# Substitutions in a nanobody designed against a DnaA domain

The target is the chromosomal replication initiator DnaA C-terminal domain-containing protein of Parabacteroides merdae, possibly just one domain of it.

Target sequence: MNDKLKVLLHAVAEVTNIDTATLRQHKSKTHKIAFAKHVFCYVGCIKLRFKQQDIGNYIGLSQSRVCQVTSRSNFMRVNNQGCKGICDEVLKVEERFEELSDEVRLGKVTL

Starting nanobody (VHH), 124 residues: QVQLQESGGGLVQAGGSLRLSCATSTHRSTSYVYAWFRQAPGKEREFVAVLNWDDGSTDYANSVKNRFTISRDNAKNTVYLQMNSLKPEDTAVYYCAARPGSRLPLNERLWYNWGQGTQVTVSS

This is the structural model for those sequences.
């Protein structure tokens, strides 16, 4: 069950440069760590369709907090022309998650 | 986290050659890929070349194909960009980038380890 969540956690850790143990701690001591957890929640819930409860249990957040932080607007960027796009961290995590999932399935990486 | 330091930029006449270097920190517990991007004044950062360190596979932007060569030196933990037949249009700040994995993405938004850049100026 948690194999995909473990892959996602490692993808987030690589993209945000925060170790996996820190991301799983109940308290997010810095804004950088909190944002990384929020990226985990967004990708896990919105892209990968995990239940909010399962996401929350994995990284030490309540289901209601996961629900609160997964609003798409929290991850949109405005460029100089007023256009919005999904933030780079979400794009990087989605790409790395897919790649890392394949590497694990093929036995090239052990997590 | 991989640390990257570019060098080798400078002023060169059109038609000339220049070799850029990107010294990398050597901590590789997994596969890594490296790229060169460049940014001319007033323009977006654009892809130049990419290399998979382990298998040696490469890809290039059409504008530099057959003129630029990306390579690596395992002993020196360094990635190179050999630039031949330089044109004024190649004038830009050149950035080295790195990411884990084996895919060769061209989109700058998919790269998260960057050097500080080195200036290349090609006079006409």
């Amino acid at each position: 069950m948690n194999d995909k969540l473990k892959v996602l956690l490692h993808a987030v850790a690589e993209v945000t440069n925060i170790d996996t143990a820190t991301l799983r701690q109940h308290k997010s001591k810095t804004h950088k760590i909190a944002f990384a957890k929020h990226v985990f929640c967004y990708v896990g819930c919105i892209k990968l369709r995990f239940k909010q409860q399962d996401i929350g249990n994995y990284i030490g957040l309540s289901q209601s907090r996961v629900c609160q932080v997964t609003s798409r607007s929290n991850f949109m960027r405005v460029n100089n022309q007023g256009c919005k796009g999904i933030c780079d961290e979400v794009l990087k995590v989605e790409e790395r998650f897919e790649e890392l999932s394949d590497e694990v399935r093929l036995g090239k990486v052990t997590l | 986290q991989v640390q990257l330091q570019e060098s080798g930029g400078g002023l060169v006449q059109a038609g000339g050659s220049l070799r850029l270097s990107c010294a990398t920190s050597t901590h590789r517990s997994t596969s890594y890929v490296y790229a060169w991007f460049r940014q001319a004044p007033g323009k977006e950062r654009e892809f130049v070349a990419v290399l998979n360190w382990d298998d040696g596979s490469t890809d290039y932007a059409n504008s530099v194909k057959n003129r630029f060569t990306i390579s690596r030196d395992n002993a020196k933990n360094t990635v190179y960009l050999q630039m031949n037949s330089l044109k004024p249009e190649d004038t830009a700040v050149y950035y080295c980038a790195a990411r884990p994995g084996s895919r060769l993405p061209l989109n700058e938004r998919l790269w998260y380890n960057w050097g500080q850049g080195t200036q290349v100026t090609v006079s006409s």

The site is mostly helical. Acidic target residues E14, D88, E95, E98, E99 and D102 lie among nonpolar V15 and L91 and basic K92 and R96, while N17 sits in a loop. The nanobody meets it chiefly through its CDR3 loop.

All structures and binding outcomes here are computed predictions, not laboratory measurements. Each variant is made from, and compared with, the best design so far, called the template. Substitutions are always in the nanobody, which is numbered sequentially.

## 1. W111Y

Q: Would I regret ordering W111Y?

A: Probably; predicted binding gets worse. In CDR3, W111 only grazes target K92, yet the smaller tyrosine leaves the complex without a reliable pose. So faint a contact does not explain the loss.

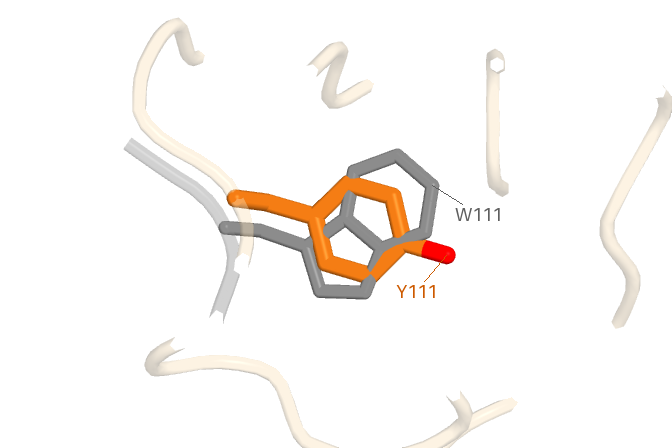
W111Y overlaid on the template's pose, with the old side chain gray and the new one orange; target residues, blue in these close-ups, are too distant to appear. Each close-up shows one of several predicted models, with close polar atoms joined by dashes; some don't hold up in repeat predictions, and the text doesn't count them.

## 2. W111N and Y112L

Q: Which is predicted to bind more tightly, the W111N/Y112L variant or the template?

A: The template. Its W111 brushes target K92, and Y112 rests against target V15 and K92. With both rings gone, the model cannot place the nanobody with confidence. Lost aromatic surface may be the cause, but either substitution could be responsible.

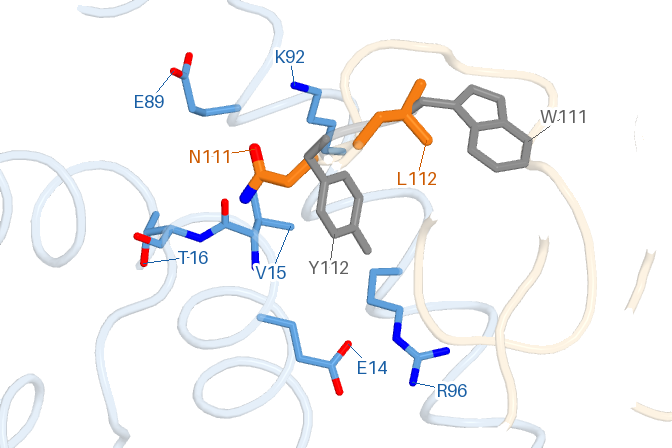
W111N and Y112L overlaid on the template's pose, near target E14, V15, K92 and R96.

## 3. R109S

Q: Is R109S a predicted gain or loss for binding?

A: Seemingly a loss. R109 in CDR3 lies against target L91, and the serine variant has no dependable pose. Arginine's long hydrocarbon stem can cover a leucine, which serine is probably too short to do.

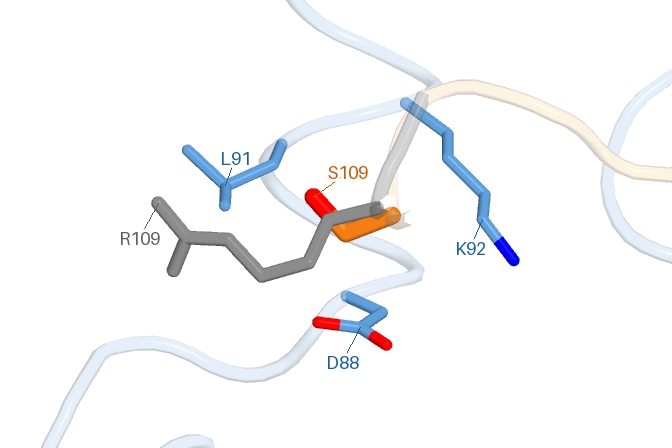
R109S overlaid on the template's pose, beside target D88, L91 and K92.

## 4. R99H

Q: Consider R99H. Does it raise, lower or preserve predicted binding?

A: It lowers it. The nanobody's R99, in CDR3, forms a salt bridge with the target's E99. Histidine is shorter and mostly uncharged at neutral pH, which may be why no convincing complex emerges.

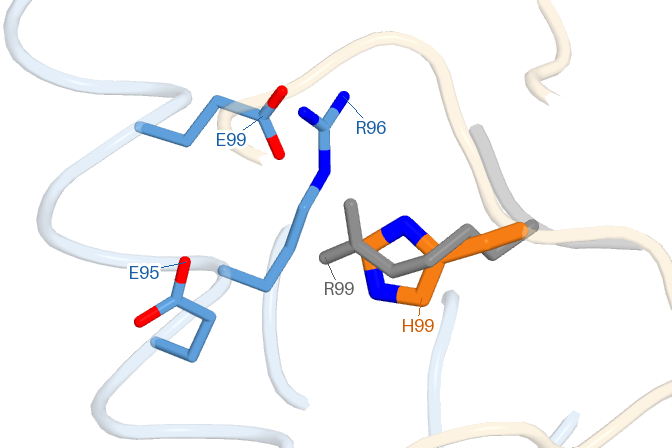
R99H overlaid on the template's pose, beside target E95, R96 and E99.

## 5. P100L and L110P

Q: Would ordering P100L with L110P be cause for regret?

A: Probably; the model expects weaker binding. In CDR3, P100 sits against target E14 and R96, and L110 against target L91 and E95. The variant's placement is uncertain. Removing one proline and adding another could reshape the loop, though their effects cannot be separated.

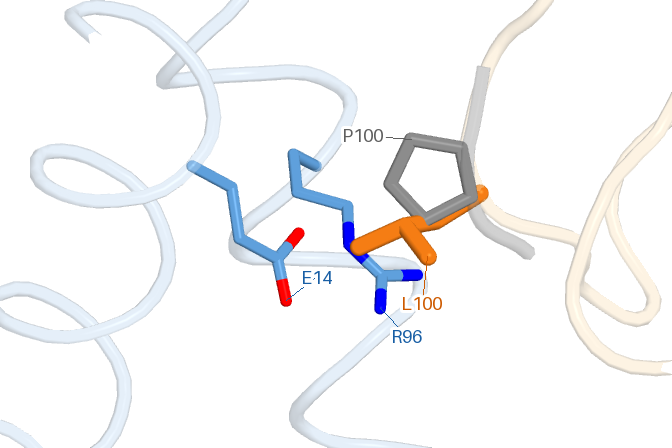
P100L overlaid on the template's pose, near target E14 and R96.

## 6. R99N and P100E

Q: Between R99N/P100E and the template, which has the tighter predicted binding?

A: The template does. Asparagine cannot keep R99's salt bridge to target E99, and glutamate brings negative charge where P100 touches target E14 and R96. Either could account for the lack of a trustworthy pose.

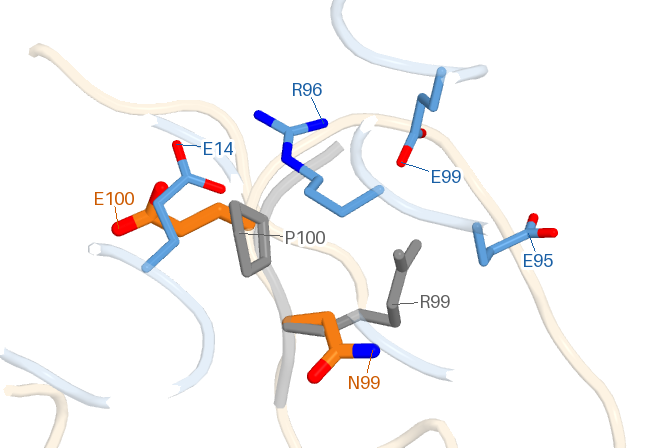
R99N and P100E overlaid on the template's pose, with target E14, E95, R96 and E99.

## 7. V33A

Q: Would you call V33A a gain or a loss in predicted binding?

A: Seemingly a gain, and it becomes the template. Neither valine nor alanine at this CDR1 position keeps contact with the target, so any effect is presumably indirect, perhaps through how CDR3 settles.

In the new model, R99 pairs with target E95 as well as E99, and R109 gains a salt bridge to target D88. Y112 also reaches target E14, while P100 touches E14 but no longer R96.

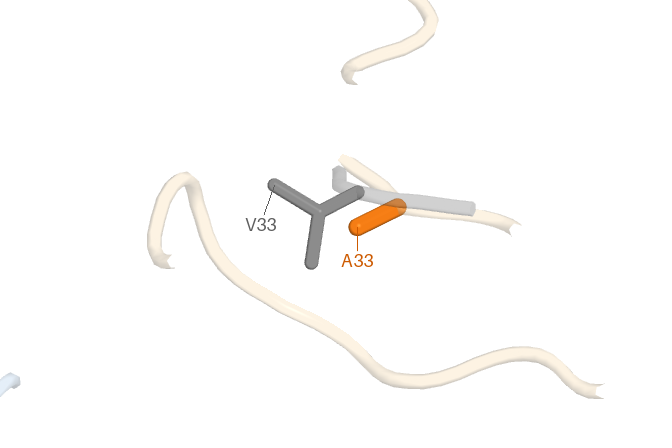
V33A, with no target residue near enough to draw.

## 8. R99D and R109Q

Q: Consider R99D with R109Q. What happens to predicted binding?

A: It falls sharply, and no reliable pose remains. Aspartate puts negative charge where R99 pairs with target E95 and E99. Neutral glutamine gives up R109's salt bridge to target D88. Both plausibly suit this acidic surface poorly, but their shares are unknown.

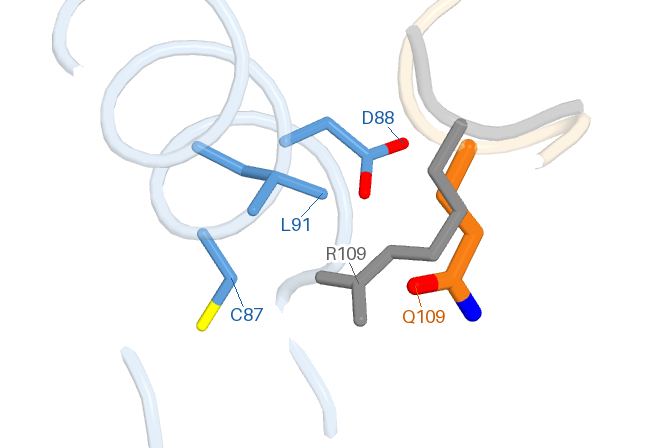
R109Q overlaid on the template's pose, beside target C87, D88 and L91.

## 9. Y112D

Q: Is Y112D an order I would regret?

A: Probably; predicted binding gets much worse. Y112 spreads its ring across target E14, V15 and K92, whereas the aspartate variant cannot be placed confidently. A short acid likely covers V15 poorly and may repel E14.

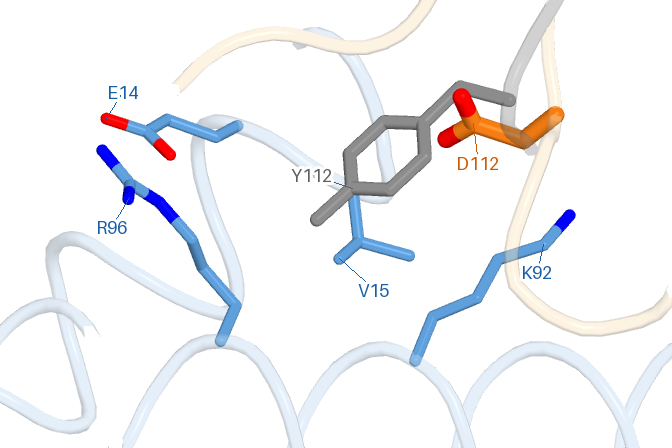
Y112D overlaid on the template's pose, with target E14, V15, K92 and R96.

## 10. R99K and Y112Q

Q: Compare R99K/Y112Q with the template: which is expected to bind more tightly?

A: The template, by far; the variant finds no convincing pose. Lysine keeps the charge R99 offers target E95 and E99, while glutamine removes the ring lying on target E14, V15 and K92. The lost ring is the likelier suspect, though this pair cannot prove it.

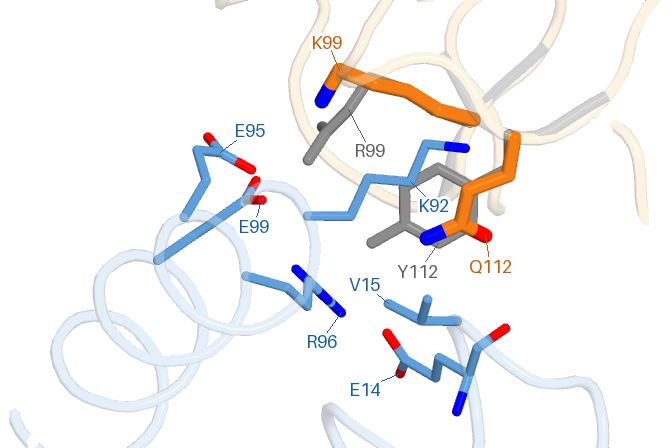
R99K and Y112Q overlaid on the template's pose, with target E14, V15, K92, E95 and E99.

## 11. P100Q and R109Y

Q: Do P100Q and R109Y add up to a predicted gain or loss?

A: Seemingly a large loss, with the pose left in doubt. Glutamine replaces the rigid proline touching target E14. Tyrosine might cover target L91 as R109 does, but cannot form its salt bridge to target D88. Either change could matter.

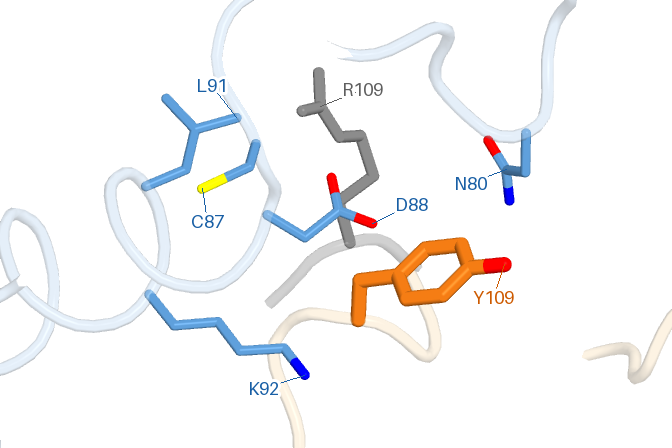
R109Y, with target N80, C87, D88, L91 and K92.

## 12. L110E

Q: Consider L110E. Does modelled binding rise, fall or hold?

A: It falls steeply. L110 nestles against target L91 and E95, and the glutamate variant has no dependable placement. An acid probably makes a poor partner for both the oily leucine and the like-charged glutamate.

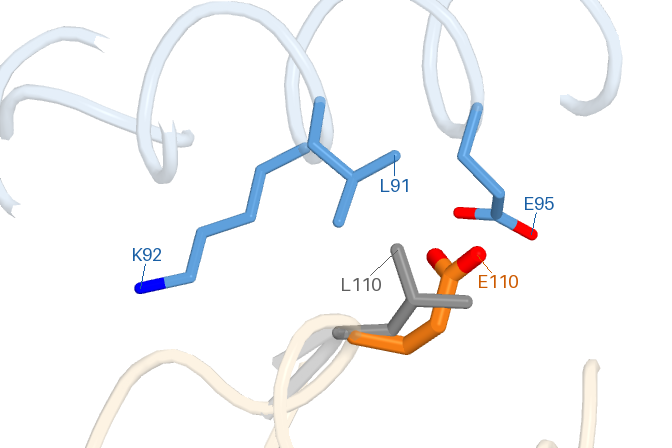
L110E overlaid on the template's pose, beside target L91, K92 and E95.

## 13. Y34F and L106T

Q: Would I be sorry to have ordered Y34F with L106T?

A: No, predicted binding improves, and both join the template. Position 34 in CDR1 loses a hydroxyl, and position 106 in CDR3 becomes smaller and more polar. Neither holds a target contact before or after.

Elsewhere, R109 gains a hydrogen bond to the backbone of target I86, and W111 gains a backbone hydrogen bond with target K92. This suggests a subtle repositioning of CDR3, for which neither substitution can be credited alone.

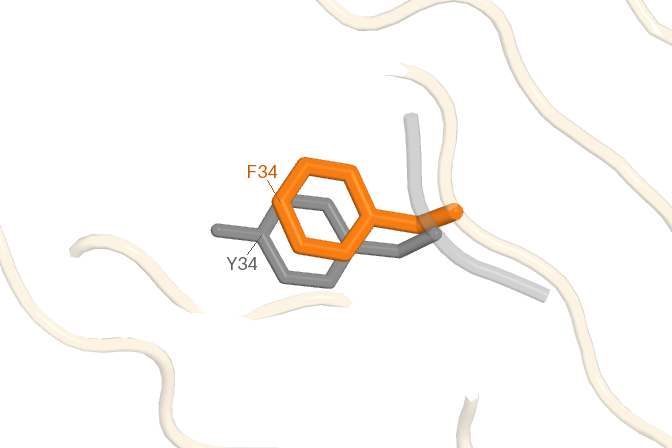
Y34F, with no target residue within drawing distance.

## 14. N107D

Q: Which does the model expect to bind more tightly, N107D or the template?

A: The template, by a wide margin. N107 in CDR3 has no lasting target contact, so contacts do not explain why the variant loses a reliable pose. The added negative charge might disturb the loop or disfavor approach to an acidic site.

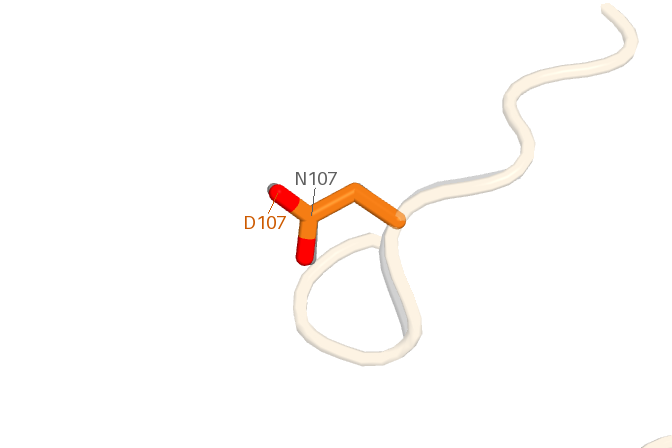
N107D overlaid on the template's pose, with no target residue close enough to show.

## 15. R99K and W111Y

Q: Is R99K with W111Y a gain or a loss for predicted binding?

A: Seemingly a gain, and both are carried forward. K99 keeps the salt bridge to target E99 but drops the one to E95. Y111 retains the backbone hydrogen bond with target K92. R103 picks up contact with target E98, while R109 loses its bond to target I86.

These exchanges do not clearly explain the gain. W111Y fares worse alone in variant 1, as does R99K paired with Y112Q in variant 10, so the surrounding sequence appears to matter.

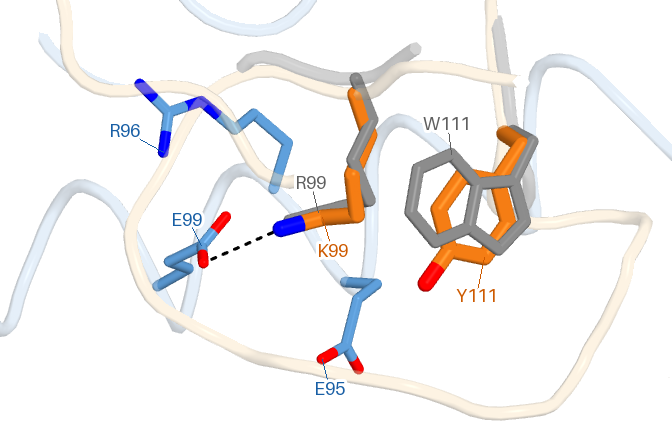
R99K and W111Y, with target E95, R96 and E99.

## 16. L110I and Y112R

Q: Consider L110I with Y112R. Is predicted binding raised, lowered or preserved?

A: It is lowered greatly. I110 still lies against target L91 and E95. R112 keeps tyrosine's contacts with target V15 and K92 and forms a salt bridge with target E14, and R109 gains a backbone hydrogen bond with K92.

However, R112 also brings positive charge close to target R96. That repulsion or the missing ring may outweigh the new bonds, although isoleucine's different shape could contribute too.

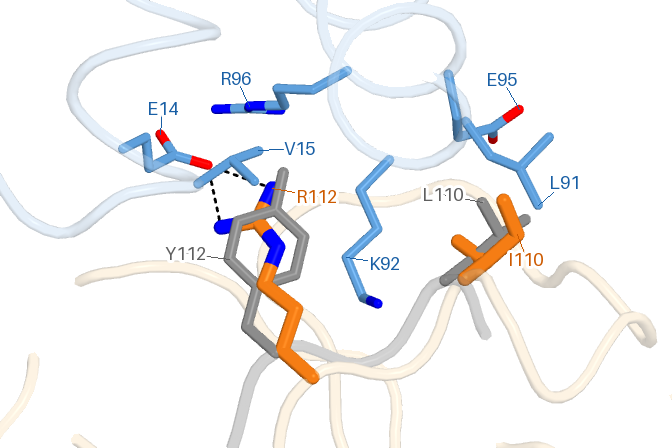
L110I and Y112R, with target E14, V15, L91, K92, E95 and R96.

## 17. P100D and Y112F

Q: Would I regret an order for P100D with Y112F?

A: Probably; computed binding is far worse and the pose uncertain. In this template, P100 rests on target R96, and Y112 on target E14, V15 and K92. Phenylalanine removes only a hydroxyl, while aspartate changes both charge and backbone freedom. The pair alone cannot assign the loss.

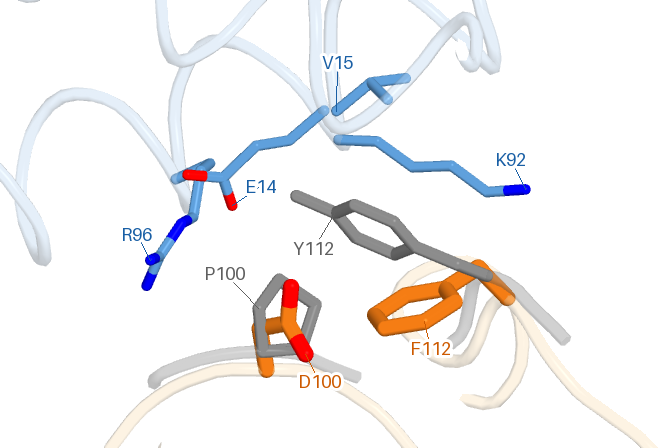
P100D and Y112F, with target E14, V15, K92 and R96.

## 18. P105L

Q: Set P105L against the template: which is the tighter predicted binder?

A: The template, by a long way. P105 makes no persistent target contact, yet the leucine variant lacks a credible pose. Contacts offer no explanation; proline may hold CDR3 in a shape that presents its other residues to the target.

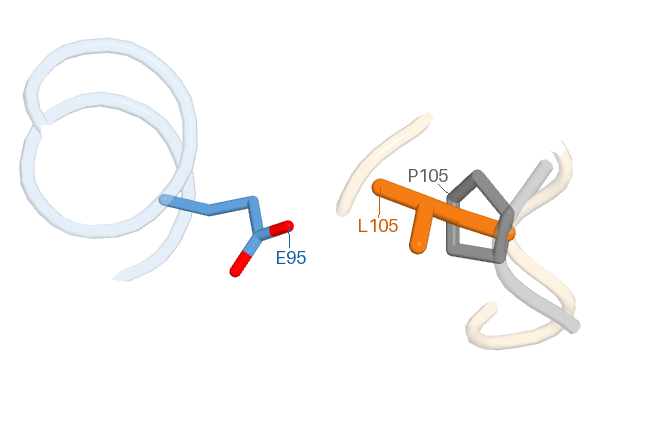
P105L overlaid on the template's pose, near target E95.

## 19. P100D

Q: Is P100D by itself a predicted gain or loss?

A: Seemingly a large loss. Aspartate could in principle pair with target R96, which P100 touches, but no reliable complex forms in the model. Proline's rigidity may matter more, consistent with every variant that replaces it faring worse. P100D could thus account for variant 17, leaving Y112F's own effect unknown.

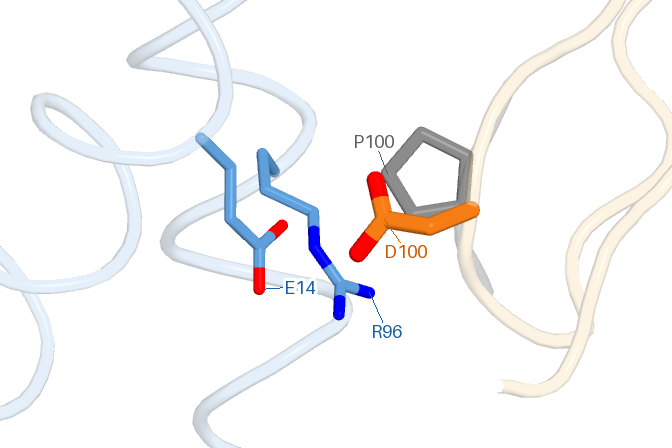
P100D overlaid on the template's pose, beside target E14 and R96.

## What the target wants from a binder

The best design overall is variant 15, carrying V33A, Y34F, R99K, L106T and W111Y. It is predicted to bind far better than the starting nanobody, with moderate confidence in its interface.

Final sequence: QVQLQESGGGLVQAGGSLRLSCATSTHRSTSYAFAWFRQAPGKEREFVAVLNWDDGSTDYANSVKNRFTISRDNAKNTVYLQMNSLKPEDTAVYYCAAKPGSRLPTNERLYYNWGQGTQVTVSS

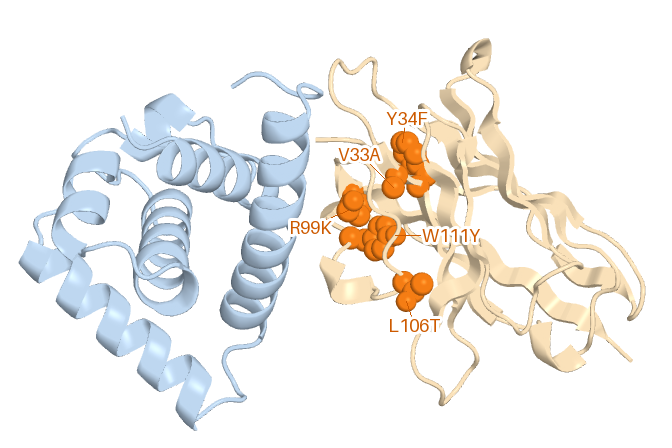
The final complex, with the target pale blue, the nanobody pale orange and side chains that differ from the start shown as orange spheres.

The predictions favor long, positive CDR3 side chains facing the target's acids: lysine or arginine at 99 for target E99, and arginine at 109 for target D88 and L91. R103 bridges to target E95 and D102, and both it and S102 make backbone hydrogen bonds with target E99. Framework Q1 touches target N17. These last three nanobody positions are never varied, so their requirements are untested.

Close packing appears to call for leucine at 110 against target L91 and E95, and tyrosine at 112 across target E14, V15 and K92. Position 111 bonds to K92 through the backbone and accepts tryptophan or tyrosine, depending on context. Prolines at 100 and 105 seem worth keeping, perhaps for loop shape. Away from the interface, the predictions favor A33 and the pairing of F34 with T106.

They disfavor new acidic residues in CDR3, short or neutral replacements at 99 and 109, and giving up the tyrosine at 112, even for a new salt bridge.